Designing a minibinder against a SocA-like Panacea domain protein

The target is an antitoxin SocA-like Panacea domain-containing protein from Gammaproteobacteria, and the sequence used here may be one domain of it. The binding site is mostly helical, with a few loop residues, and mixes aromatic and aliphatic side chains with lysines and neutral polar groups.

Target sequence: MENVIINVIKYILSAYPYKEELSASRLTKMLYLTDWKNAIEHDTQLSQTVWHFNHYGPYVDDFVDMARKDKDINVVNTKTMFGGNKQLFKLSDKNSGKIDLSDELKVIVDFVINATKDKNYDDFIKLVYSTYPVISSSKYSNLDLVSKAREYKSQLNAR

The binder is a helical minibinder of 69 residues.

Starting sequence: MSEEDKEAVKKTRKFLLETTLGKLRVVELGVEVPKQLRPVAEKIKKAKDPDEMRELFREFFNKVLSLEQ

The two are predicted to dock like this:
């Protein structure tokens, strides 16, 4: 398995300042924003996985499933104050040292961390729904981020 | 449009290209937007429904493109 995605996940788990916020949903959406920014900057997605525009916005299972299987990532099952179930993702202490991620990707992930860290749920969702793939696609369609990045740049660079 | 308006549109386009997430920053930070975009920007600030947000952001983006010189 190509390890770029898992190393991005581990970097988020390490660098995000509010570790108790890193639910499956927030992590998935932060990975979407990372993949979108990478498509803009480098004309590539981080993996072959296809994002799908479902009821809750851009979605894949693949990345959090990968995290659940990784020996260095702990999944903590917890409950909200109102009794709902919630999974939190945390790095194991043994493996918090080095994460094999390029400086270019660290810059991208840091940008996403800084854009998201102080947003409540409503503002976080607004950020996700403001992105070009979401505004330019039909609900329940697949999101080809590379194609959308090319459209976005072409339309904004047009003379 | 005035020259000031044209320059504001160019800055908005450049901002959207450079930040990728820039629509959010333009609206959330209260950055001066071209006057033609201000009504949509104010609606985006107040929107709470995801489907409404999408339509407003689409309108914002399309209006930026239509103001191109």
């Amino acid at each position: 398995m190509e390890n770029v995605i898992i190393n991005v996940i581990k970097y988020i788990l390490s660098a995000y300042p509010y570790k108790e916020e890193l639910s499956a949903s927030r992590l998935t959406k932060m990975l979407y924003l990372t993949d979108w920014k990478n498509a803009i900057e480098h004309d590539t997605q981080l993996s072959q996985t296809v994002w799908h525009f479902n009821h809750y916005g851009p979605y894949v299972d693949d990345f959090v499933d990968m995290a659940r299987k990784d020996k260095d990532i702990n999944v903590v099952n917890t409950k909200t104050m109102f009794g709902g179930n919630k999974q939190l993702f945390k790095l194991s202490d043994k493996n918090s040292g080095k994460i094999d991620l390029s400086d270019e990707l660290k810059v991208i992930v840091d940008f996403v961390i800084n854009a998201t860290k102080d947003k409540n749920y409503d503002d976080f969702i607004k950020l996700v729904y403001s992105t070009y793939p979401v505004i330019s696609s039909s609900k329940y369609s697949n999101l080809d981020l590379v194609s959308k990045a090319r459209e976005y740049k072409s339309q904004l660079n047009a003379r | 449009m005035s020259e000031e308006d044209k320059e504001a549109v160019k800055k908005t386009r450049k901002f959207l290209l450079e930040t990728t997430l820039g629509k959010l920053r333009v609206v959330e930070l209260g950055v001066e937007v071209p006057k033609q975009l201000r009504p949509v920007a104010e609606k985006i600030k107040k929107a709470k429904d995801p489907d409404e947000m999408r339509e407003l952001f689409r309108e914002f983006f399309n209006k930026v493109l239509s103001l191109e010189q």

Each design makes one or more swaps in the best design so far and is compared with it. All structures are models, and every effect on binding is a computed estimate that has not been tested in the laboratory.

(1) M53→E, in binder helix 4, is predicted to leave binding about the same. Methionine lies against target K126, and glutamate keeps that contact without forming the salt bridge its charge might suggest. Elsewhere, binder L21 loses touch with target L127, and binder F61 with target Q155. The starting design stays in place.

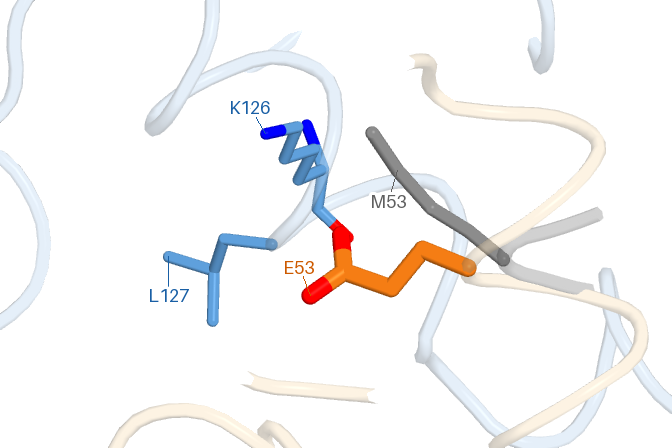
M53→E beside target K126 and L127, with the old side chain in gray, the new one in orange and target residues in blue. Throughout, dashed lines are the polar contacts of just the one model drawn; the discussion ignores those that don't recur across predictions.

(2) The loop swap A47→T makes no appreciable difference to predicted binding. Both residues hydrogen-bond to target K126 through their backbone, which may explain why the side chain matters little. Binder K48 gains a salt bridge with target D122, while binder T20 and R58 stop packing against target K37 and I135, respectively. The swap is not kept.

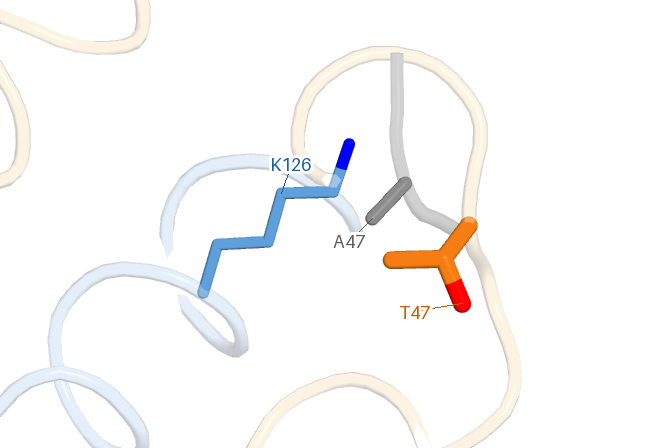
A47→T next to target K126.

(3) R13→M and L16→I in helix 1, together with L65→I in helix 4, are predicted to impair binding. Beforehand, binder R13 hydrogen-bonds to the backbone of target Q155 and L156, binder L16 meets target Y152 and L156, and binder L65 rests on target Q155. The variant cannot be placed reliably on the target, so its contacts are unknown. Methionine cannot replace arginine's side-chain hydrogen bonds, but no single swap can be blamed, and all three are dropped.

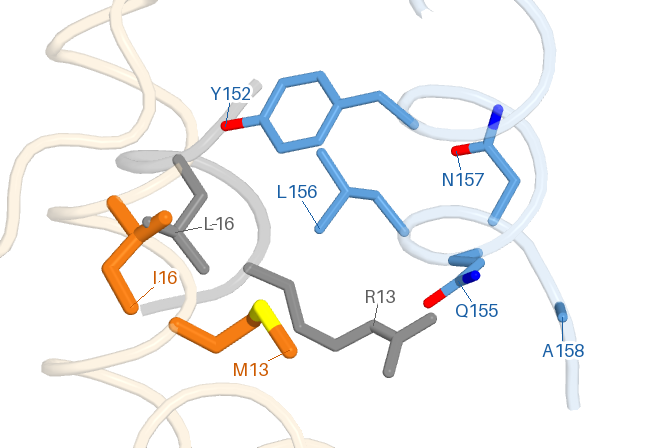
R13→M and L16→I near target Y152 and the stretch from Q155 to A158.

(4) F57→S, in helix 4, is predicted to improve binding greatly. Phenylalanine packs against target Y129 and S130, whereas serine touches only S130. Binder K23 now forms backbone hydrogen bonds with target S130 and binder R25 reaches target A115, although binder L21 leaves target L127. The bulky ring may have been keeping helix 2 from settling onto the target. This becomes the best design so far.

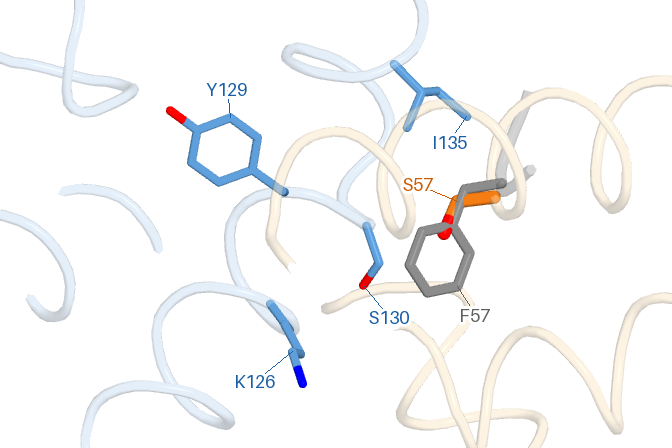
F57→S among target K126, Y129, S130 and I135.

(5) With F61→Y in helix 4, predicted binding is essentially unchanged. Both rings sit against target Y132, I135, Y152 and L156, and tyrosine trades packing on target Q155 for a hydrogen bond to it. This largely hydrophobic patch seems to accept either aromatic residue. Phenylalanine stays.

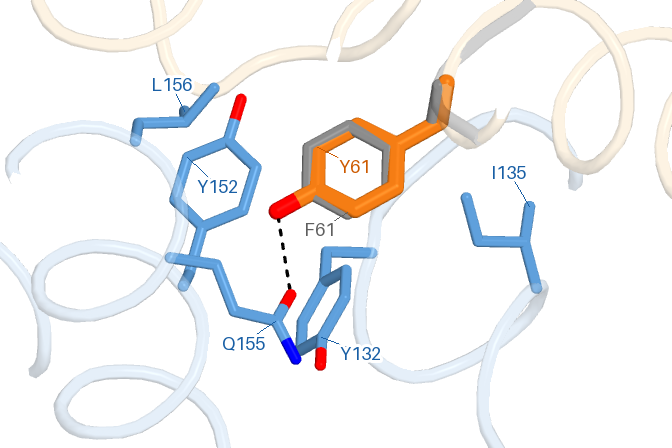
F61→Y with target Y132, I135, Y152, Q155 and L156.

(6) Three swaps in helix 4, M53→Y, R54→M and S57→Q, are predicted to impair binding severely. Binder positions 53 and 57 keep their partners. Methionine at 54 still meets target F53, V134 and I135, but gives up arginine's contact with target Y129 and its hydrogen bonds to the backbone of V134 and S137. New hydrogen bonds appear elsewhere, yet the one joining the backbones of binder K23 and target S130 breaks. Larger residues crowding S130 could contribute, though the swaps are not separated. None is kept.

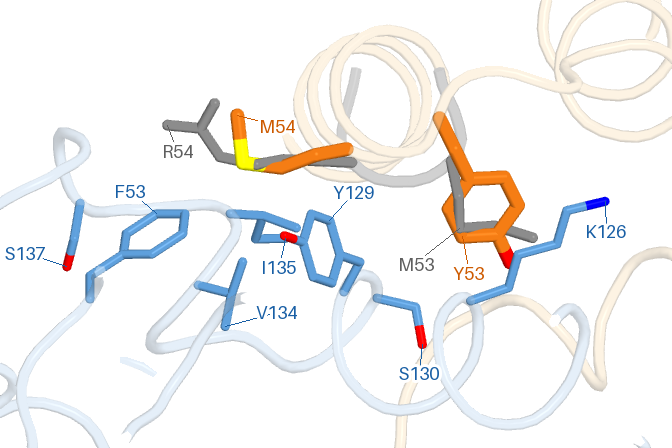
R54→M and M53→Y with target F53, K126, Y129, S130, V134, I135 and S137.

(7) Combining K23→Q in helix 2 with M53→W and R54→K in helix 4 is predicted to impair binding. Tryptophan spreads across target D122, I125, K126 and Y129 but leaves S130, and glutamine only grazes S130, where the old residue made backbone hydrogen bonds. Lysine at 54 bonds to the backbone of target S137 but not V134. The tryptophan's broader contact apparently fails to offset the other changes, and the design is set aside.

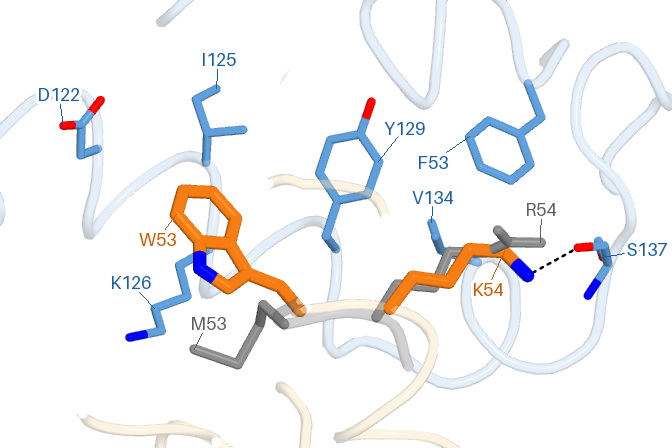
R54→K and M53→W with target F53, D122, I125, K126, Y129, V134 and S137.

(8) This design carries R13→M and L16→E in helix 1 and P50→I in helix 4, and is predicted to impair binding sharply. Methionine touches target L156 but loses arginine's hydrogen bonds to the target backbone. Glutamate adds a hydrogen bond to target Y152 while giving up leucine's hydrophobic contact with L156. Isoleucine keeps proline's contacts with target I125 and Y129 and adds K126. A looser hold on the target's C-terminal helix is a plausible cause, and the swaps are discarded.

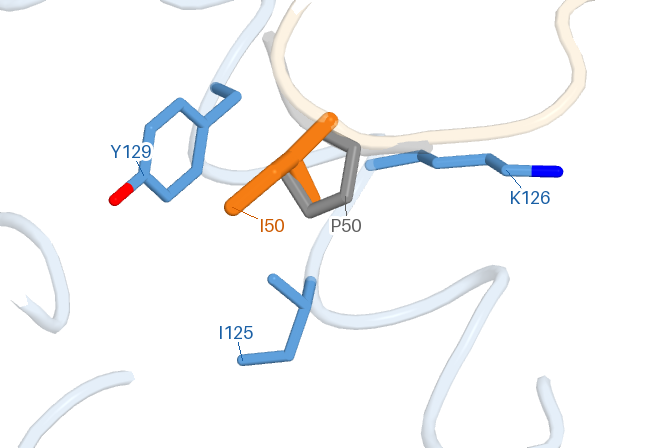
P50→I against target I125, K126 and Y129.

(9) L16→M in helix 1, with D51→L and F61→K in helix 4, is predicted to impair binding greatly. No dependable model of this complex emerges, so only the old contacts offer clues. Leucine cannot keep the salt bridge from binder D51 to target K139, and lysine brings a charge to the hydrophobic patch that held binder F61. Either could be costly, as could the change at 16. The best design so far still carries only F57→S.

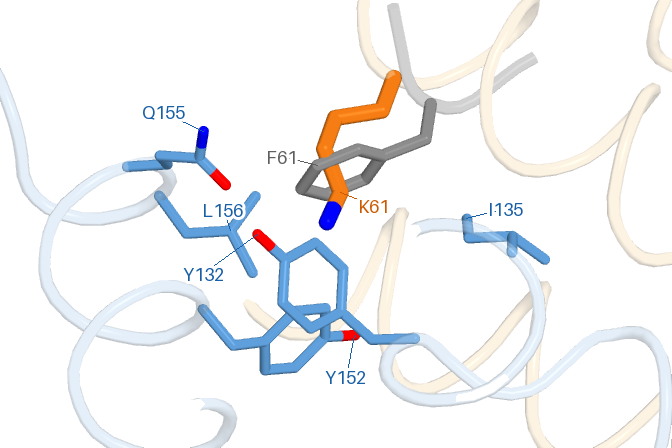
F61→K, laid onto the earlier design's pose, with target Y132, I135, Y152, Q155 and L156.

(10) Together, L16→Y and T19→W in helix 1 and F61→S in helix 4 are predicted to impair binding. Tyrosine at 16 finds no stable partner, and the backbone hydrogen bond to target Y152 passes to binder W19, a position that previously only brushed the target. Serine at 61 scarcely reaches target I135, leaving the patch under the old ring uncovered. Lost hydrophobic packing at 16 and 61 is a likely explanation, and the swaps are not carried forward.

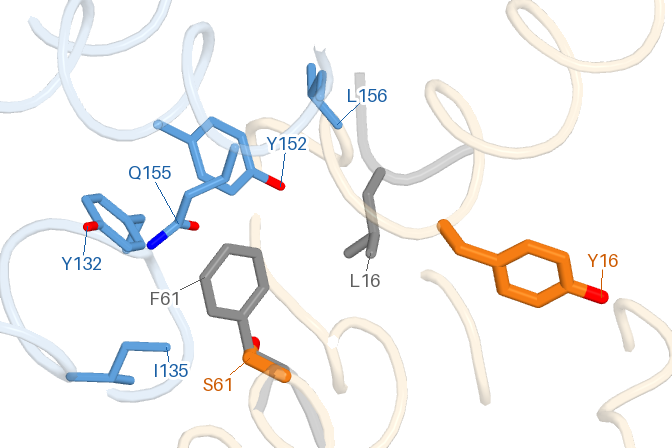
F61→S and L16→Y with target Y132, I135, Y152, Q155 and L156.

(11) On its own, M53→Q in helix 4 is predicted to impair binding. Glutamine keeps methionine's contact with target K126 but not with S130, and binder K23 loses its backbone hydrogen bonds to S130. Glutamate is tolerated here in design 1, but there binder F57 is present and methionine has no S130 contact to lose. The value of methionine may therefore depend on its neighbor at 57. It is retained.

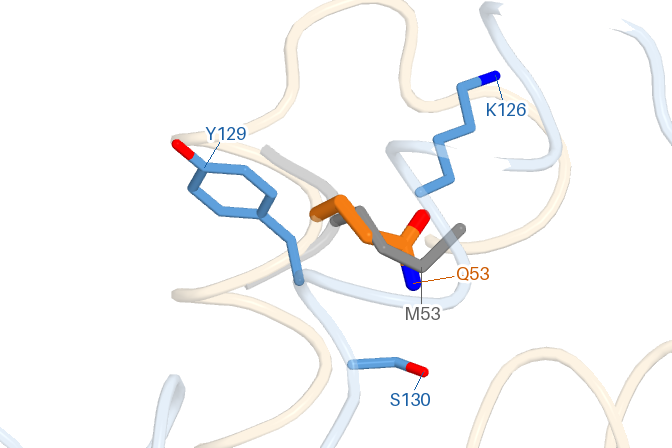
M53→Q beside target K126, Y129 and S130.

(12) Predicted binding holds steady with L65→I, near the end of helix 4. Both aliphatic side chains rest on target Q155. This hints that the helix 1 swaps are the problem in design 3, although that design lacks F57→S. Leucine stays.

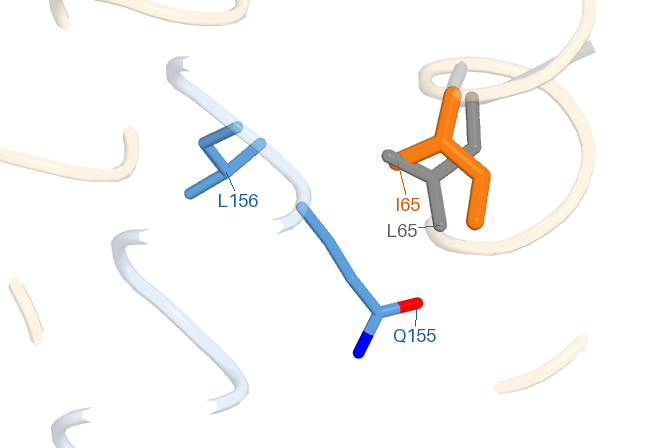
L65→I next to target Q155 and L156.

(13) F15→A in helix 1, T20→G in the following loop and K23→P in helix 2 are predicted to improve binding greatly. Position 15 has no lasting target contact before or after. Glycine keeps the backbone hydrogen bond to target W36 but loses threonine's packing on I40, and proline only skims target S130, giving up the earlier backbone bonds. In return, binder T19 gains a backbone hydrogen bond to target K37 and packs against F111, and binder S57 hydrogen-bonds to target S130. Flexible glycine and rigid proline may reshape the turn for a better fit, but the contacts do not show which swap matters. All three join F57→S in the best design so far.

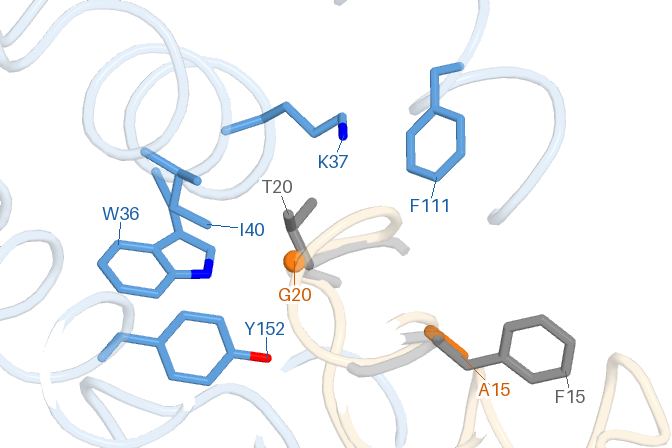
T20→G and F15→A with target W36, K37, I40, F111 and Y152.

(14) T19→K in helix 1, combined with M53→R and R54→A in helix 4, is predicted to impair binding severely. Lysine keeps the contact with target F111 but loses the backbone bond to K37. Arginine at 53 leaves target S130 and puts a positive charge beside K126, while alanine retains only target Y129 from its predecessor's broad footprint. Binder L24 and S57 also lose their hydrogen bonds to target S130. Repulsion and lost packing probably both contribute, and the design is dropped.

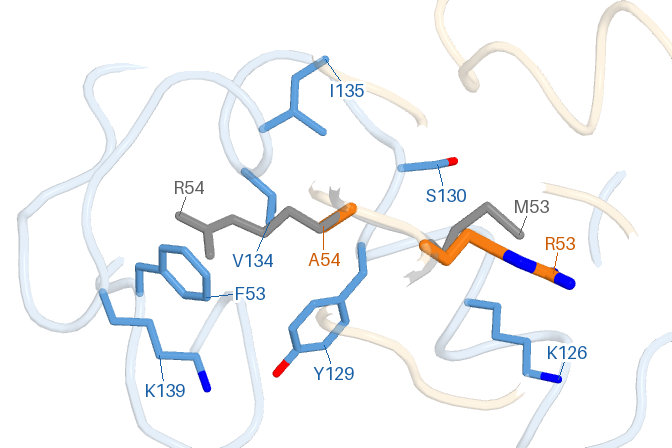
R54→A and M53→R with target F53, K126, Y129, S130, V134, I135 and K139.

(15) E18→D in helix 1, D49→Y in a loop and R54→I in helix 4 leave predicted binding much as it is. Position 18 keeps its backbone bond to target K37, and position 49 remains at the fringe near target K126. Isoleucine loses arginine's hydrogen bonds but still packs against target Y129, V134 and I135, and removes a positive charge near K139. Arginine thus seems replaceable, so its lost hydrogen bonds may not explain designs 6, 7 and 14. The swaps are not adopted.

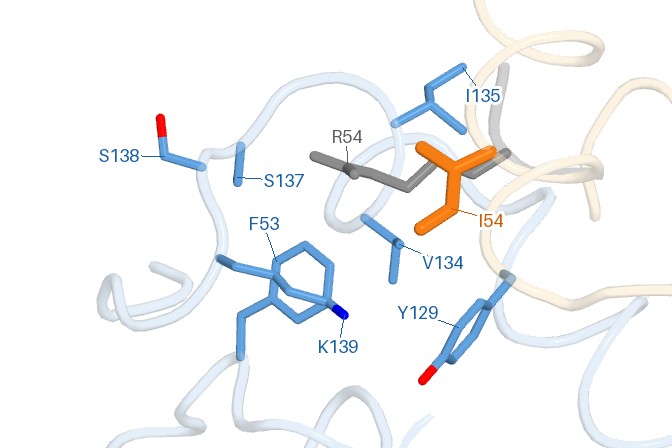
R54→I with target F53, Y129, V134, I135 and the loop from S137 to K139.

(16) The loop swaps L21→F and G22→R, with L65→E in helix 4, are predicted to impair binding greatly. Phenylalanine extends beyond target F111 to L33, W36, A115 and L127, and arginine lies along target S130, T131, Y132 and Y152, where glycine made little contact. However, binder L24 and S57 lose their hydrogen bonds to target S130, and glutamate loses leucine's contact with target L156. The bulkier loop may wedge the binder out of position even as it touches more of the target. None of these swaps is kept.

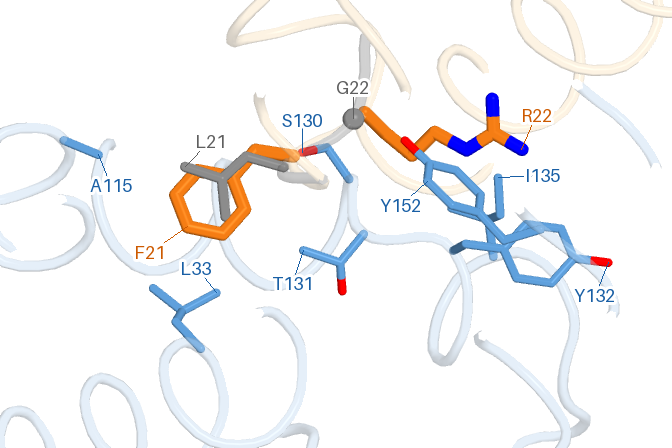
L21→F and G22→R with target L33, A115, S130, T131, Y132, I135 and Y152.

The best design overall is design 13, which carries F15→A, T20→G, K23→P and F57→S and is predicted to bind far better than the start, with a confidently modeled interface.

Final sequence: MSEEDKEAVKKTRKALLETGLGPLRVVELGVEVPKQLRPVAEKIKKAKDPDEMRELSREFFNKVLSLEQ

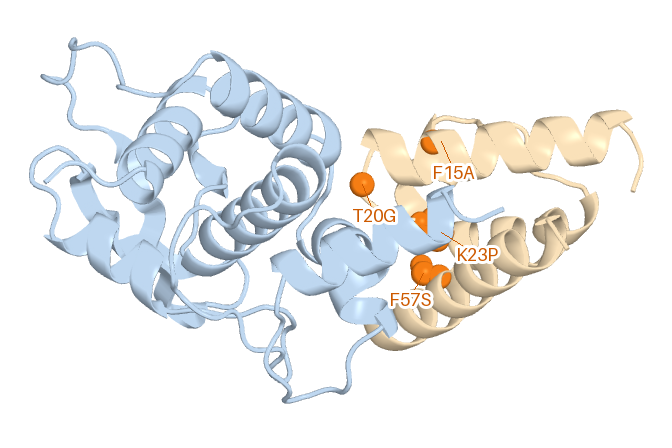
The final complex, with the target in pale blue, the binder in pale orange and the side chains that differ from the start as orange spheres.

The predictions favor a close, uncrowded fit around target S130. Serine in place of phenylalanine at binder position 57 is the clearest single gain, and alongside it methionine at 53 does better than glutamine. Binder A15, G20 and P23 are favored as a group, with the neighboring T19 and L21 resting on target F111.

Helices 1 and 4 carry much of the remaining interface. The models favor an aromatic residue at binder 61, an aliphatic one at 65, and arginine or isoleucine at 54 to cover target Y129, V134 and I135. Binder R13 and L16 hold the target's C-terminal helix through hydrogen bonds and hydrophobic packing, while binder E28 and D51 pair with target K119 and K139. Judging from combined swaps, the changes to avoid are added bulk at binder 21 and 22, a positive charge at 53, alanine at 54, and a small or charged residue at 61.